A single phenylalanine is the only aromatic residue in this site on a MarR family transcriptional regulator from Oscillospiraceae. It belongs to a largely helical surface that mixes leucines and other aliphatic side chains with polar and charged ones. The reported structures and binding effects may be plausible, but all are computed and none is measured.

Target sequence: MERDAPSRADWSRDDTVSRISRTRAAANAFLQARLARLGLGGLATSHGEILTALLARGEMQMGQLAGCIGRDPSTATALVKKLAALGYLQTRPAPHSRRAVLVSLTPQGRALEEAFSSISQQLQESYRAGIDEGELAVFRRVLSQIEENLRRATEEE

Starting design, a 66-residue minibinder: SDDDFFESFGSSAAARRLFRRVMRSAAEDSEGLSEEEEREIRRRVARFLKPFGYFFFDEAEELARQ

Structure prediction before any mutation:
């Protein structure tokens, strides 16, 4: 009887946190595989931030872009250069200052918005296989509660 | 609201910081945003950042490498 009680059977065998970590790693691997098909598999997270800022805002000066991604201008320039070499960005001098550089997306860069939406949809479809929506809703509630419990316990120290 | 947006979008600190910077920059350039403009930018950021949100899941690992 007592050996079969699920909540007290063996705390040393509770792999909840490890399973969360492995699930996150599997999602990252799924995304990285799809991004690699686009030539983006070797990019830093700051490259993604640049693409996001430009897709959301349109053309902007290099200094403004550096501010959007929280980097100094020389770092932003290096990141832009990598994306431009891949054909996703282009640069041009600003009309009123030859020292100011404007950064914008190419047509291939703008097409990434649909590609990333598709990748996001593929991820959601993939991890839902074999899972009832009600089960997934309960799972999300449990995850949220675990996250809150740990955050609160950390703050109480 | 912004809180609802972040919950449906993801809760990564990096993603929240990027979103706030993007919105601030857009508001500064256009001397403010209409509600429609803000909703459109929010929709575009949400659609685009969901895959990048998983890259931002590695924020602690990224910092450790620095």
């Amino acid at each position: 009887m007592e050996r079969d009680a699920p909540s007290r059977a063996d705390w040393s065998r509770d792999d909840t946190v490890s399973r969360i970590s492995r699930t996150r790693a599997a999602a990252n691997a799924f995304l990285q595989a799809r991004l690699a098909r686009l030539g983006l598999g070797g990019l830093a997270t700051s490259h993604g931030e640049i693409l996001t800022a430009l897709l959301a805002r349109g053309e902007m000066q290099m200094g403004q872009l550096a501010g959007c991604i929280g980097r100094d201008p020389s770092t932003a320039t290096a990141l832009v250069k990598k994306l431009a070499a891949l054909g996703y960005l282009q640069t041009r001098p600003a009309p009123h200052s030859r020292r100011a550089v404007l950064v914008s997306l190419t047509p291939q860069g703008r097409a990434l918005e649909e590609a990333f939406s598709s990748i996001s949809q593929q991820l959601q479809e993939s991890y839902r296989a074999g899972i009832d929506e009600g089960e997934l809703a309960v799972f999300r509630r449990v995850l949220s509660q675990i996250e809150e419990n740990l955050r609160r316990a950390t703050e109480e120290e | 609201s912004d809180d609802d947006f972040f919950e449906s979008f993801g809760s990564s600190a990096a993603a929240r910081r990027l979103f706030r910077r993007v919105m601030r920059s857009a508001a500064e350039d256009s001397e403010g945003l209409s509600e429609e403009e803000e909703r459109e930018i929010r929709r575009r950021v949400a659609r685009f950042l969901k895959p990048f949100g998983y890259f931002f899941f590695d924020e602690a690992e990224e910092l450790a490498r620095q």

The binder meets the target mainly through its second and third helices. Every edit is to the binder, and each round is compared with the template, the best design so far.

## Round 1: Leu18Phe

Leu18Phe raises predicted affinity and becomes the template. In the binder's second helix, leucine lies against the target's Glu49 and Thr52. The ring keeps both and reaches Ala53, replacing a contact from binder Val22, while binder Arg21 gains a hydrogen bond to the target's Cys68 backbone. The broader side chain probably covers this patch better.

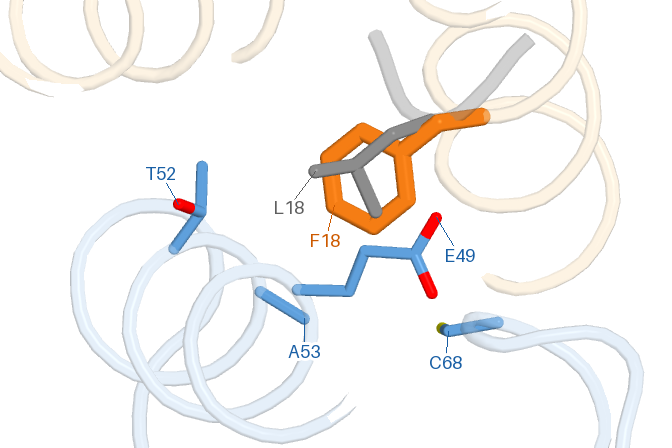
Leu18Phe beside Glu49, Thr52, Ala53 and Cys68, with the old side chain gray, the new one orange and target residues blue. In every panel, a dashed line is a polar contact in that particular model; the description keeps to bonds found in a majority of the models.

## Round 2: Ser25Val and Pro51Glu

Together, Ser25Val and Pro51Glu far outperform the template in silico, and both are carried forward. Position 25, in the second helix, trades a hydrogen bond to the target's Arg57 for nonpolar contact with Gln64, Gly67 and Cys68. Position 51, in the third, leaves the target's Ser120 and finds no stable partner. The pose shifts, with binder Tyr54 now hydrogen-bonding to Ser120 and Ile41 meeting Arg57 as other contacts fall away. Neither edit can be credited alone.

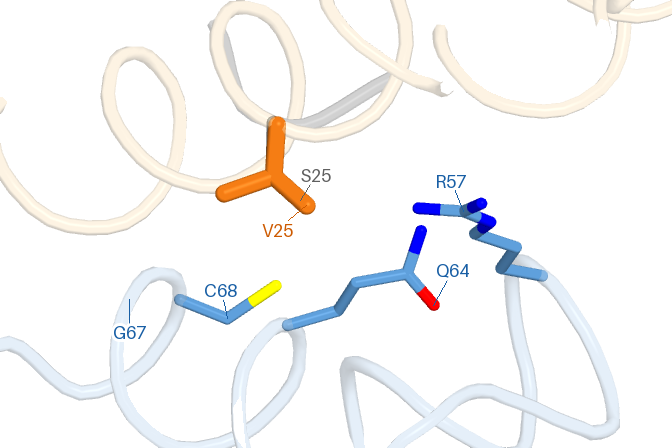
Ser25Val with the target's Arg57, Gln64, Gly67 and Cys68.

## Round 3: Phe18His

With Phe18His, predicted affinity is about the same, so the template stands. Histidine gives up the target's Ala53 but hydrogen-bonds to the backbones of Glu49 and Cys68. Binder Arg21 loses its salt bridge and hydrogen bond to those same residues, so gains and losses may cancel.

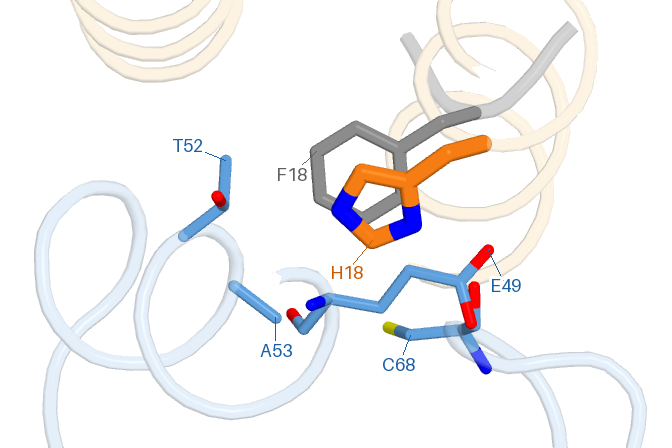
Phe18His with the target's Glu49, Thr52, Ala53 and Cys68.

## Round 4: Arg24Gln

Arg24Gln underperforms badly in silico and is dropped. This second-helix arginine only grazes the target's Gly67, and glutamine holds no lasting contact. The losses lie elsewhere, including the salt bridge from binder Arg47 to target Glu113 and Tyr54's hydrogen bond. The local contacts do not explain so large a drop.

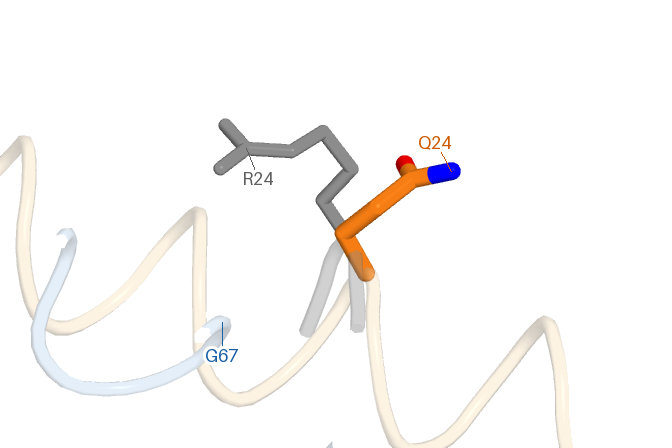
Arg24Gln near the target's Gly67.

## Round 5: Val25Leu

Predicted affinity is far lower with Val25Leu, and valine stays. Valine fits against the target's Gln64, Gly67 and Cys68, whereas the leucine variant cannot be placed with confidence. A glycine lets a partner come close to its backbone, and there may be no room for a longer side chain.

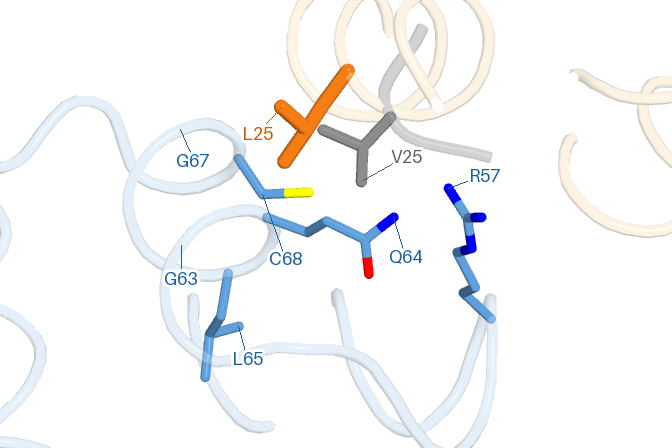
Val25Leu among the target's Arg57, Gln64, Gly67 and Cys68.

## Round 6: Asp29Glu

Asp29Glu lowers predicted affinity and is set aside. Either acid in this binder loop forms a salt bridge with the target's Arg57, and glutamate also leans on Gln64. However, the distant bridge from binder Arg47 to Glu113 disappears. The extra methylene may nudge the binder out of register.

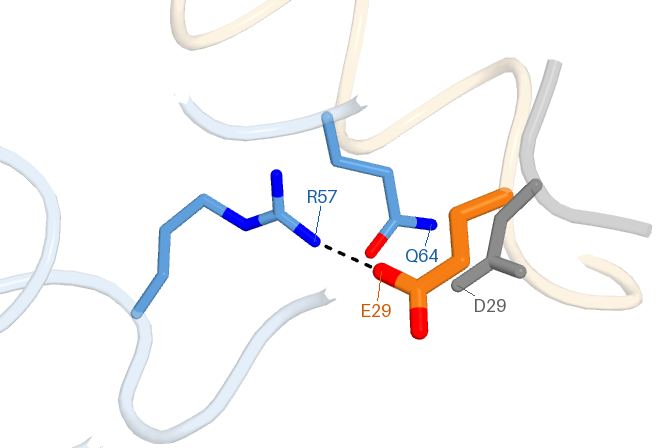
Asp29Glu with the target's Arg57 and Gln64.

## Round 7: Phe55Val

Phe55Val underperforms the template in silico and is not kept. From the third helix, phenylalanine fills a mostly hydrophobic pocket formed by the target's Leu31, Leu35, Phe116, Ile119 and Ser120. Valine reaches only Leu31, and neighboring Tyr54 loses Ser120 and Leu123. A short, branched side chain seems to leave the pocket underfilled.

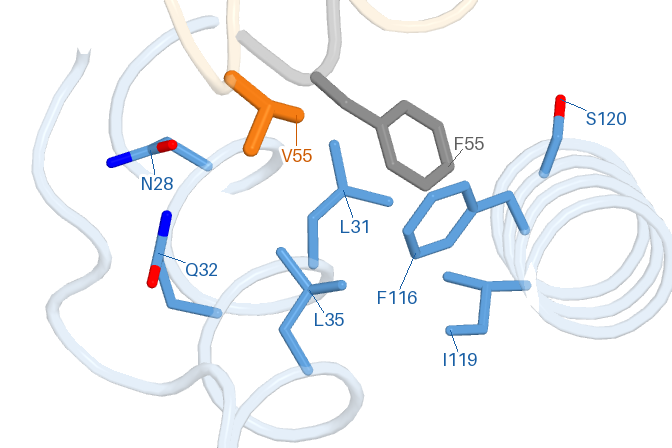
Phe55Val with the target's Leu31, Leu35, Phe116, Ile119 and Ser120.

## Round 8: Phe55Trp

For Phe55Trp, predicted affinity is much lower, and the template is unchanged. No reliable pose emerges, so there are no new contacts to read. The indole is probably too bulky for the space that phenylalanine occupies.

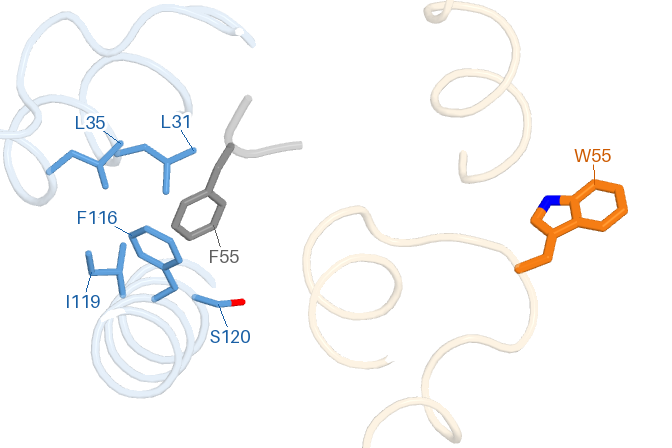
Phe55Trp laid onto the earlier pose, with the target's Leu31, Leu35, Phe116, Ile119 and Ser120.

## Round 9: Phe48Tyr

Phe48Tyr outperforms the template in silico and replaces it. This third-helix ring stays against the target's Thr52 and Leu55, leaves Phe116, and picks up Ala56 and Glu113, hydrogen-bonding to the latter. Binder Glu51 now forms hydrogen bonds too, with the target's Ser117 and, through its own backbone, Ser120. Tyrosine plausibly suits a nonpolar patch with a carboxylate at its edge.

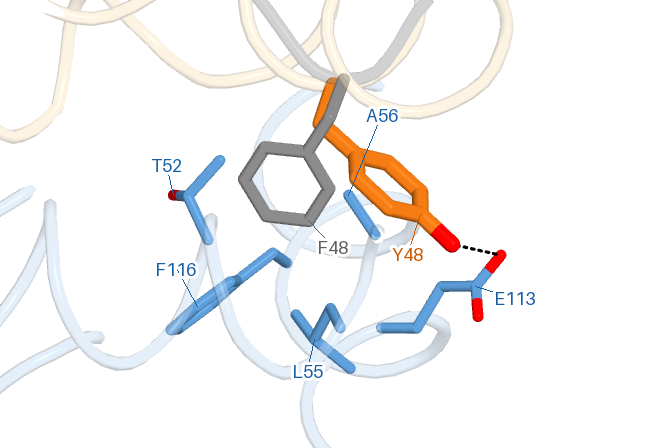
Phe48Tyr with the target's Thr52, Leu55, Ala56, Glu113 and Phe116.

## Round 10: Val45Leu and Glu61Asp

Val45Leu with Glu61Asp gives far lower predicted affinity, and both third-helix edits are discarded. Valine rests on the target's Ala56, but leucine has no consistent partner, and position 61 is free of the target with either acid. The pose moves, and binder Phe55 loses Leu35. Crowding at position 45 is a reasonable guess, though the edits are not separated.

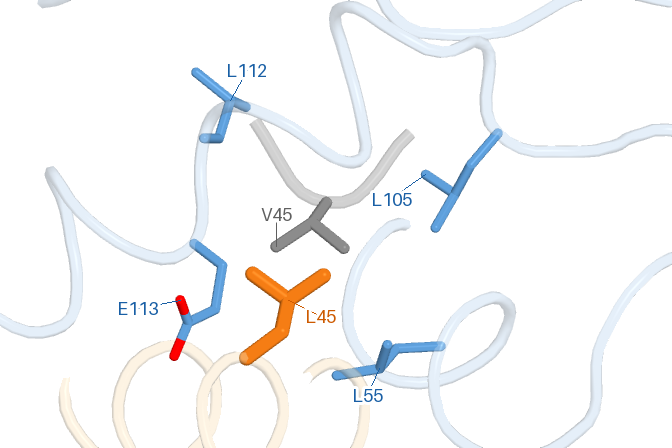
Val45Leu, with the old binder laid onto the new pose, near the target's Leu55, Leu105, Leu112 and Glu113.

## Round 11: Ala26Leu

Ala26Leu leaves predicted affinity essentially unchanged and is not adopted. Both side chains merely brush the target's Arg57 from the second helix, although binder Ile41 gains a contact with Ala56. The added bulk apparently finds little to bury at this edge.

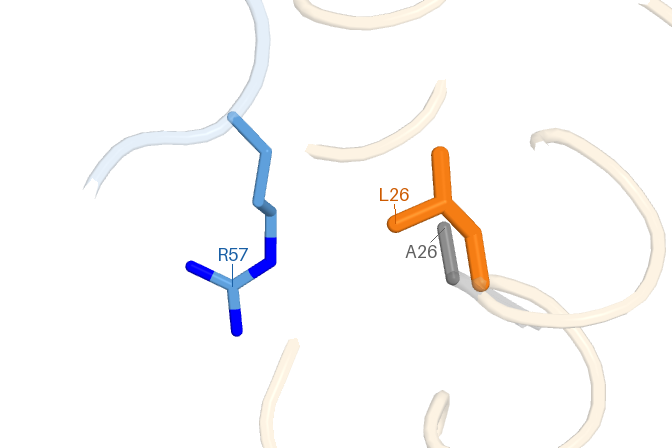
Ala26Leu beside the target's Arg57.

## Round 12: Phe55Leu

Phe55Leu performs on a par with the template in silico, so phenylalanine remains. Leucine keeps the target's Leu31 and Phe116 while letting go of Leu35, Ile119 and Ser120, and binder Tyr54 settles against Ser120. Unlike valine, leucine seems long enough to serve the pocket, which suggests that aromaticity is optional here.

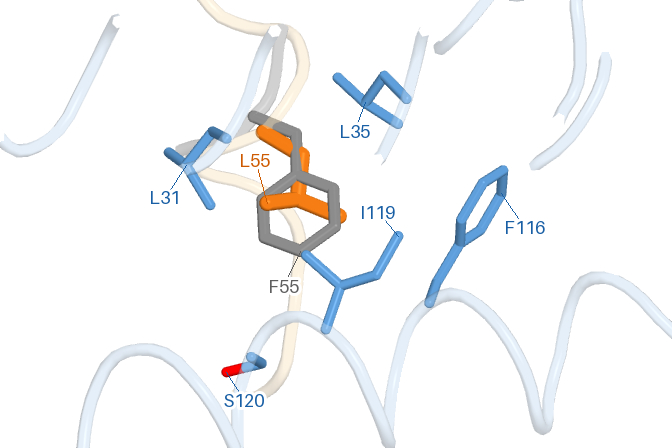
Phe55Leu with the target's Leu31, Leu35, Phe116, Ile119 and Ser120.

## Round 13: Tyr54Ala and Phe55Leu

Combining Tyr54Ala with Phe55Leu makes little difference to predicted affinity, and the template holds. Alanine scarcely reaches the target's Leu31 and gives up Leu123 and the Ser120 hydrogen bond. Leucine now touches Leu35 and Ile119 as well as Leu31 and Phe116, and binder Phe56 also meets Leu35. Since Phe55Leu alone is neutral, the tyrosine looks dispensable in this setting, perhaps because its neighbors compensate.

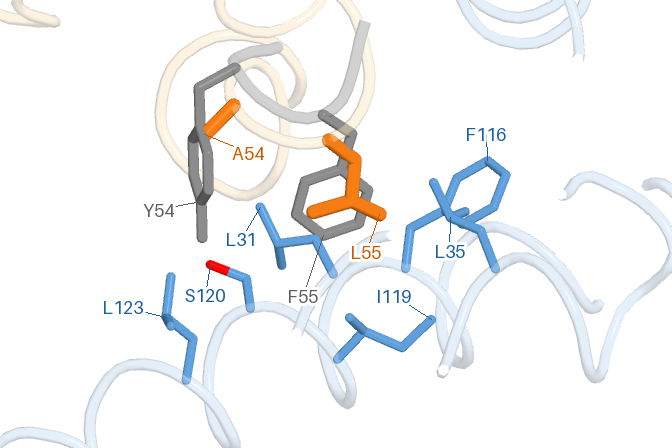
Tyr54Ala and Phe55Leu with the target's Leu31, Leu35, Phe116, Ile119, Ser120 and Leu123.

## Round 14: Phe57Lys

Phe57Lys sharply lowers predicted affinity and is rejected. The third-helix ring lies across the target's Thr45 and Glu49, while the lysine variant yields no trustworthy pose. Lysine could in principle pair with that glutamate, but the ring's flat, nonpolar face appears to matter more.

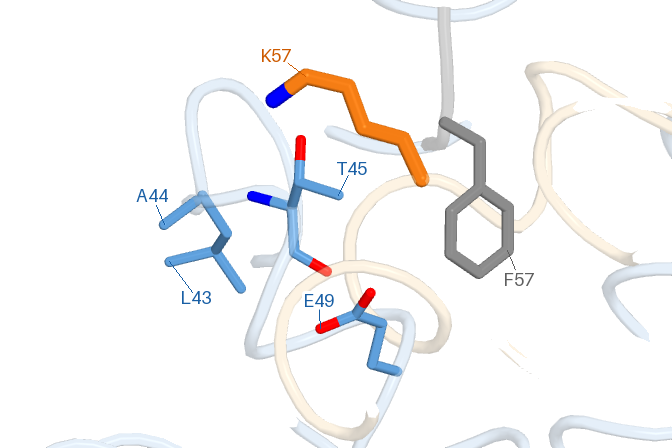
Phe57Lys laid onto the earlier pose, near the target's Leu43, Ala44, Thr45 and Glu49.

## Round 15: Phe18Ile and Arg47Met

The pair Phe18Ile and Arg47Met underperforms by a wide margin in silico, and neither is retained. Isoleucine keeps only the target's Glu49, losing Thr52, Ala53 and Cys68. Uncharged methionine, in the third helix, cannot replace the salt bridge to Glu113. Binder Arg21 also loses its salt bridge and hydrogen bond. Both helices give up contacts, so either edit could be responsible.

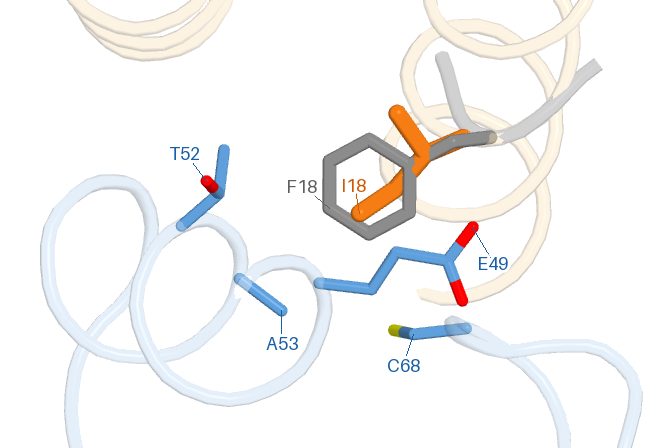
Phe18Ile with the target's Glu49, Thr52, Ala53 and Cys68.

## Round 16: Glu59Gln

Predicted affinity falls steeply with Glu59Gln, which is left behind. This third-helix glutamate has no persistent contact with the target, yet the glutamine variant cannot be docked convincingly. The contacts offer no explanation.

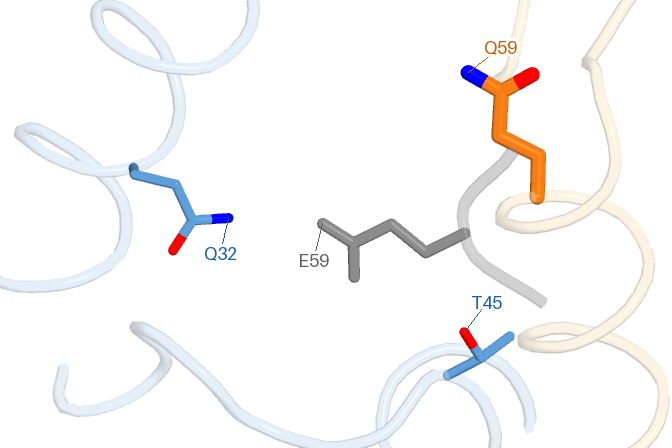
Glu59Gln laid onto the earlier pose, near the target's Gln32 and Thr45.

## Round 17: Phe56Ser

Phe56Ser greatly underperforms in silico, so the ring stays. It sits against the target's Gly48 and Phe116, with its backbone hydrogen-bonded to Thr45. With serine, the pose becomes uncertain. A small polar side chain presumably cannot fill the space over the glycine or cover the target's aromatic ring.

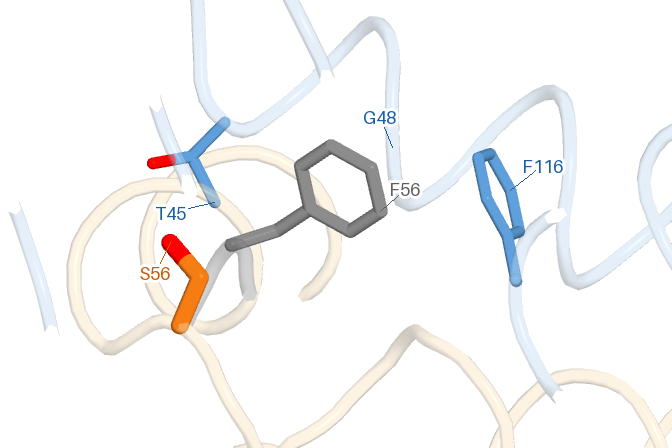
Phe56Ser laid onto the earlier pose, with the target's Thr45, Gly48 and Phe116.

## Round 18: Glu59Pro and Glu61Asp

Glu59Pro together with Glu61Asp roughly matches the template in predicted affinity and does not displace it. Neither original glutamate engages the target. Proline just skims the target's Arg24, and aspartate stays clear. Proline also removes the charge at position 59, so charge loss alone is an unlikely account of the glutamine result.

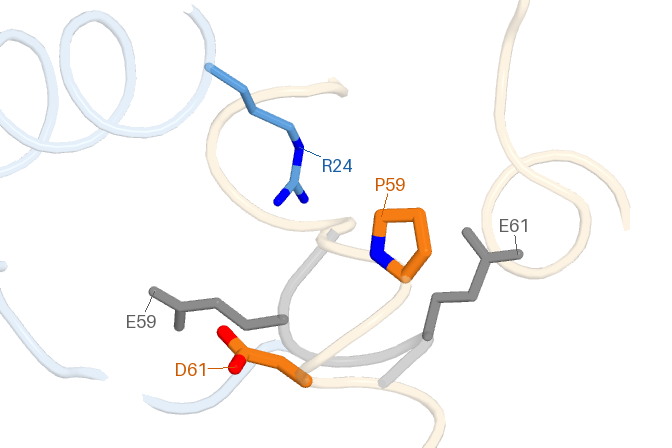
Glu59Pro and Glu61Asp, with the old binder laid onto the new pose, and the target's Arg24.

## Round 19: Ala26Leu and Lys50Leu

With Ala26Leu and Lys50Leu, predicted affinity again stays about level, and the template is kept. Binder Leu26 now rests against the target's Arg57, as does Leu33, and Ile41 reaches Ala56. Position 50, in the third helix, is out of contact before and after. These peripheral additions seem to contribute little.

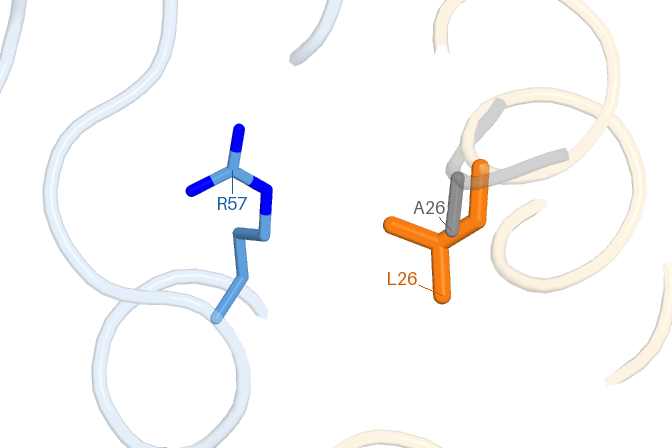
Ala26Leu alongside the target's Arg57.

## The overall best design

The best design is the template from round 9, carrying Leu18Phe, Ser25Val, Phe48Tyr and Pro51Glu. Its predicted affinity is far higher than that of the start, and its interface is modelled with confidence.

Final sequence: SDDDFFESFGSSAAARRFFRRVMRVAAEDSEGLSEEEEREIRRRVARYLKEFGYFFFDEAEELARQ

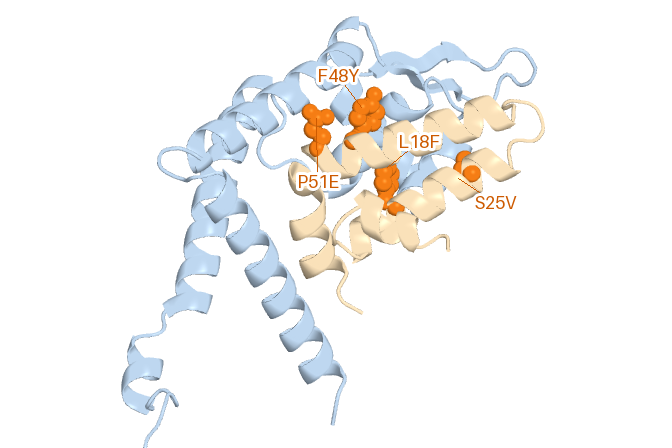
The whole final complex, with the target pale blue, the binder pale orange and side chains that differ from the start as orange spheres.

## What this target wants

The predictions favor a hydrophobic run on the binder's third helix, around the target's Phe116. Position 55 takes phenylalanine or leucine, with valine apparently too small and tryptophan too large. Phe56 and Phe57 are best kept over the target's Gly48 and Thr45, while Tyr54 looks less essential. At position 48, tyrosine is preferred, combining nonpolar contact with a hydrogen bond to the target's Glu113.

On the second helix, the models favor a ring at position 18, either phenylalanine or histidine, and a compact valine at 25. Charged partners complete the modelled interface: binder Arg21 with target Glu49, Asp29 with Arg57, Arg47 with Glu113, and Asp58 with Arg24.

The predictions argue against lengthening binder residues 25, 29 and possibly 45, against serine at 56 or lysine at 57, and against glutamine at 24 or 59, although those last two penalties remain unexplained. Extra hydrophobic bulk at positions 26 and 50 brings no predicted gain.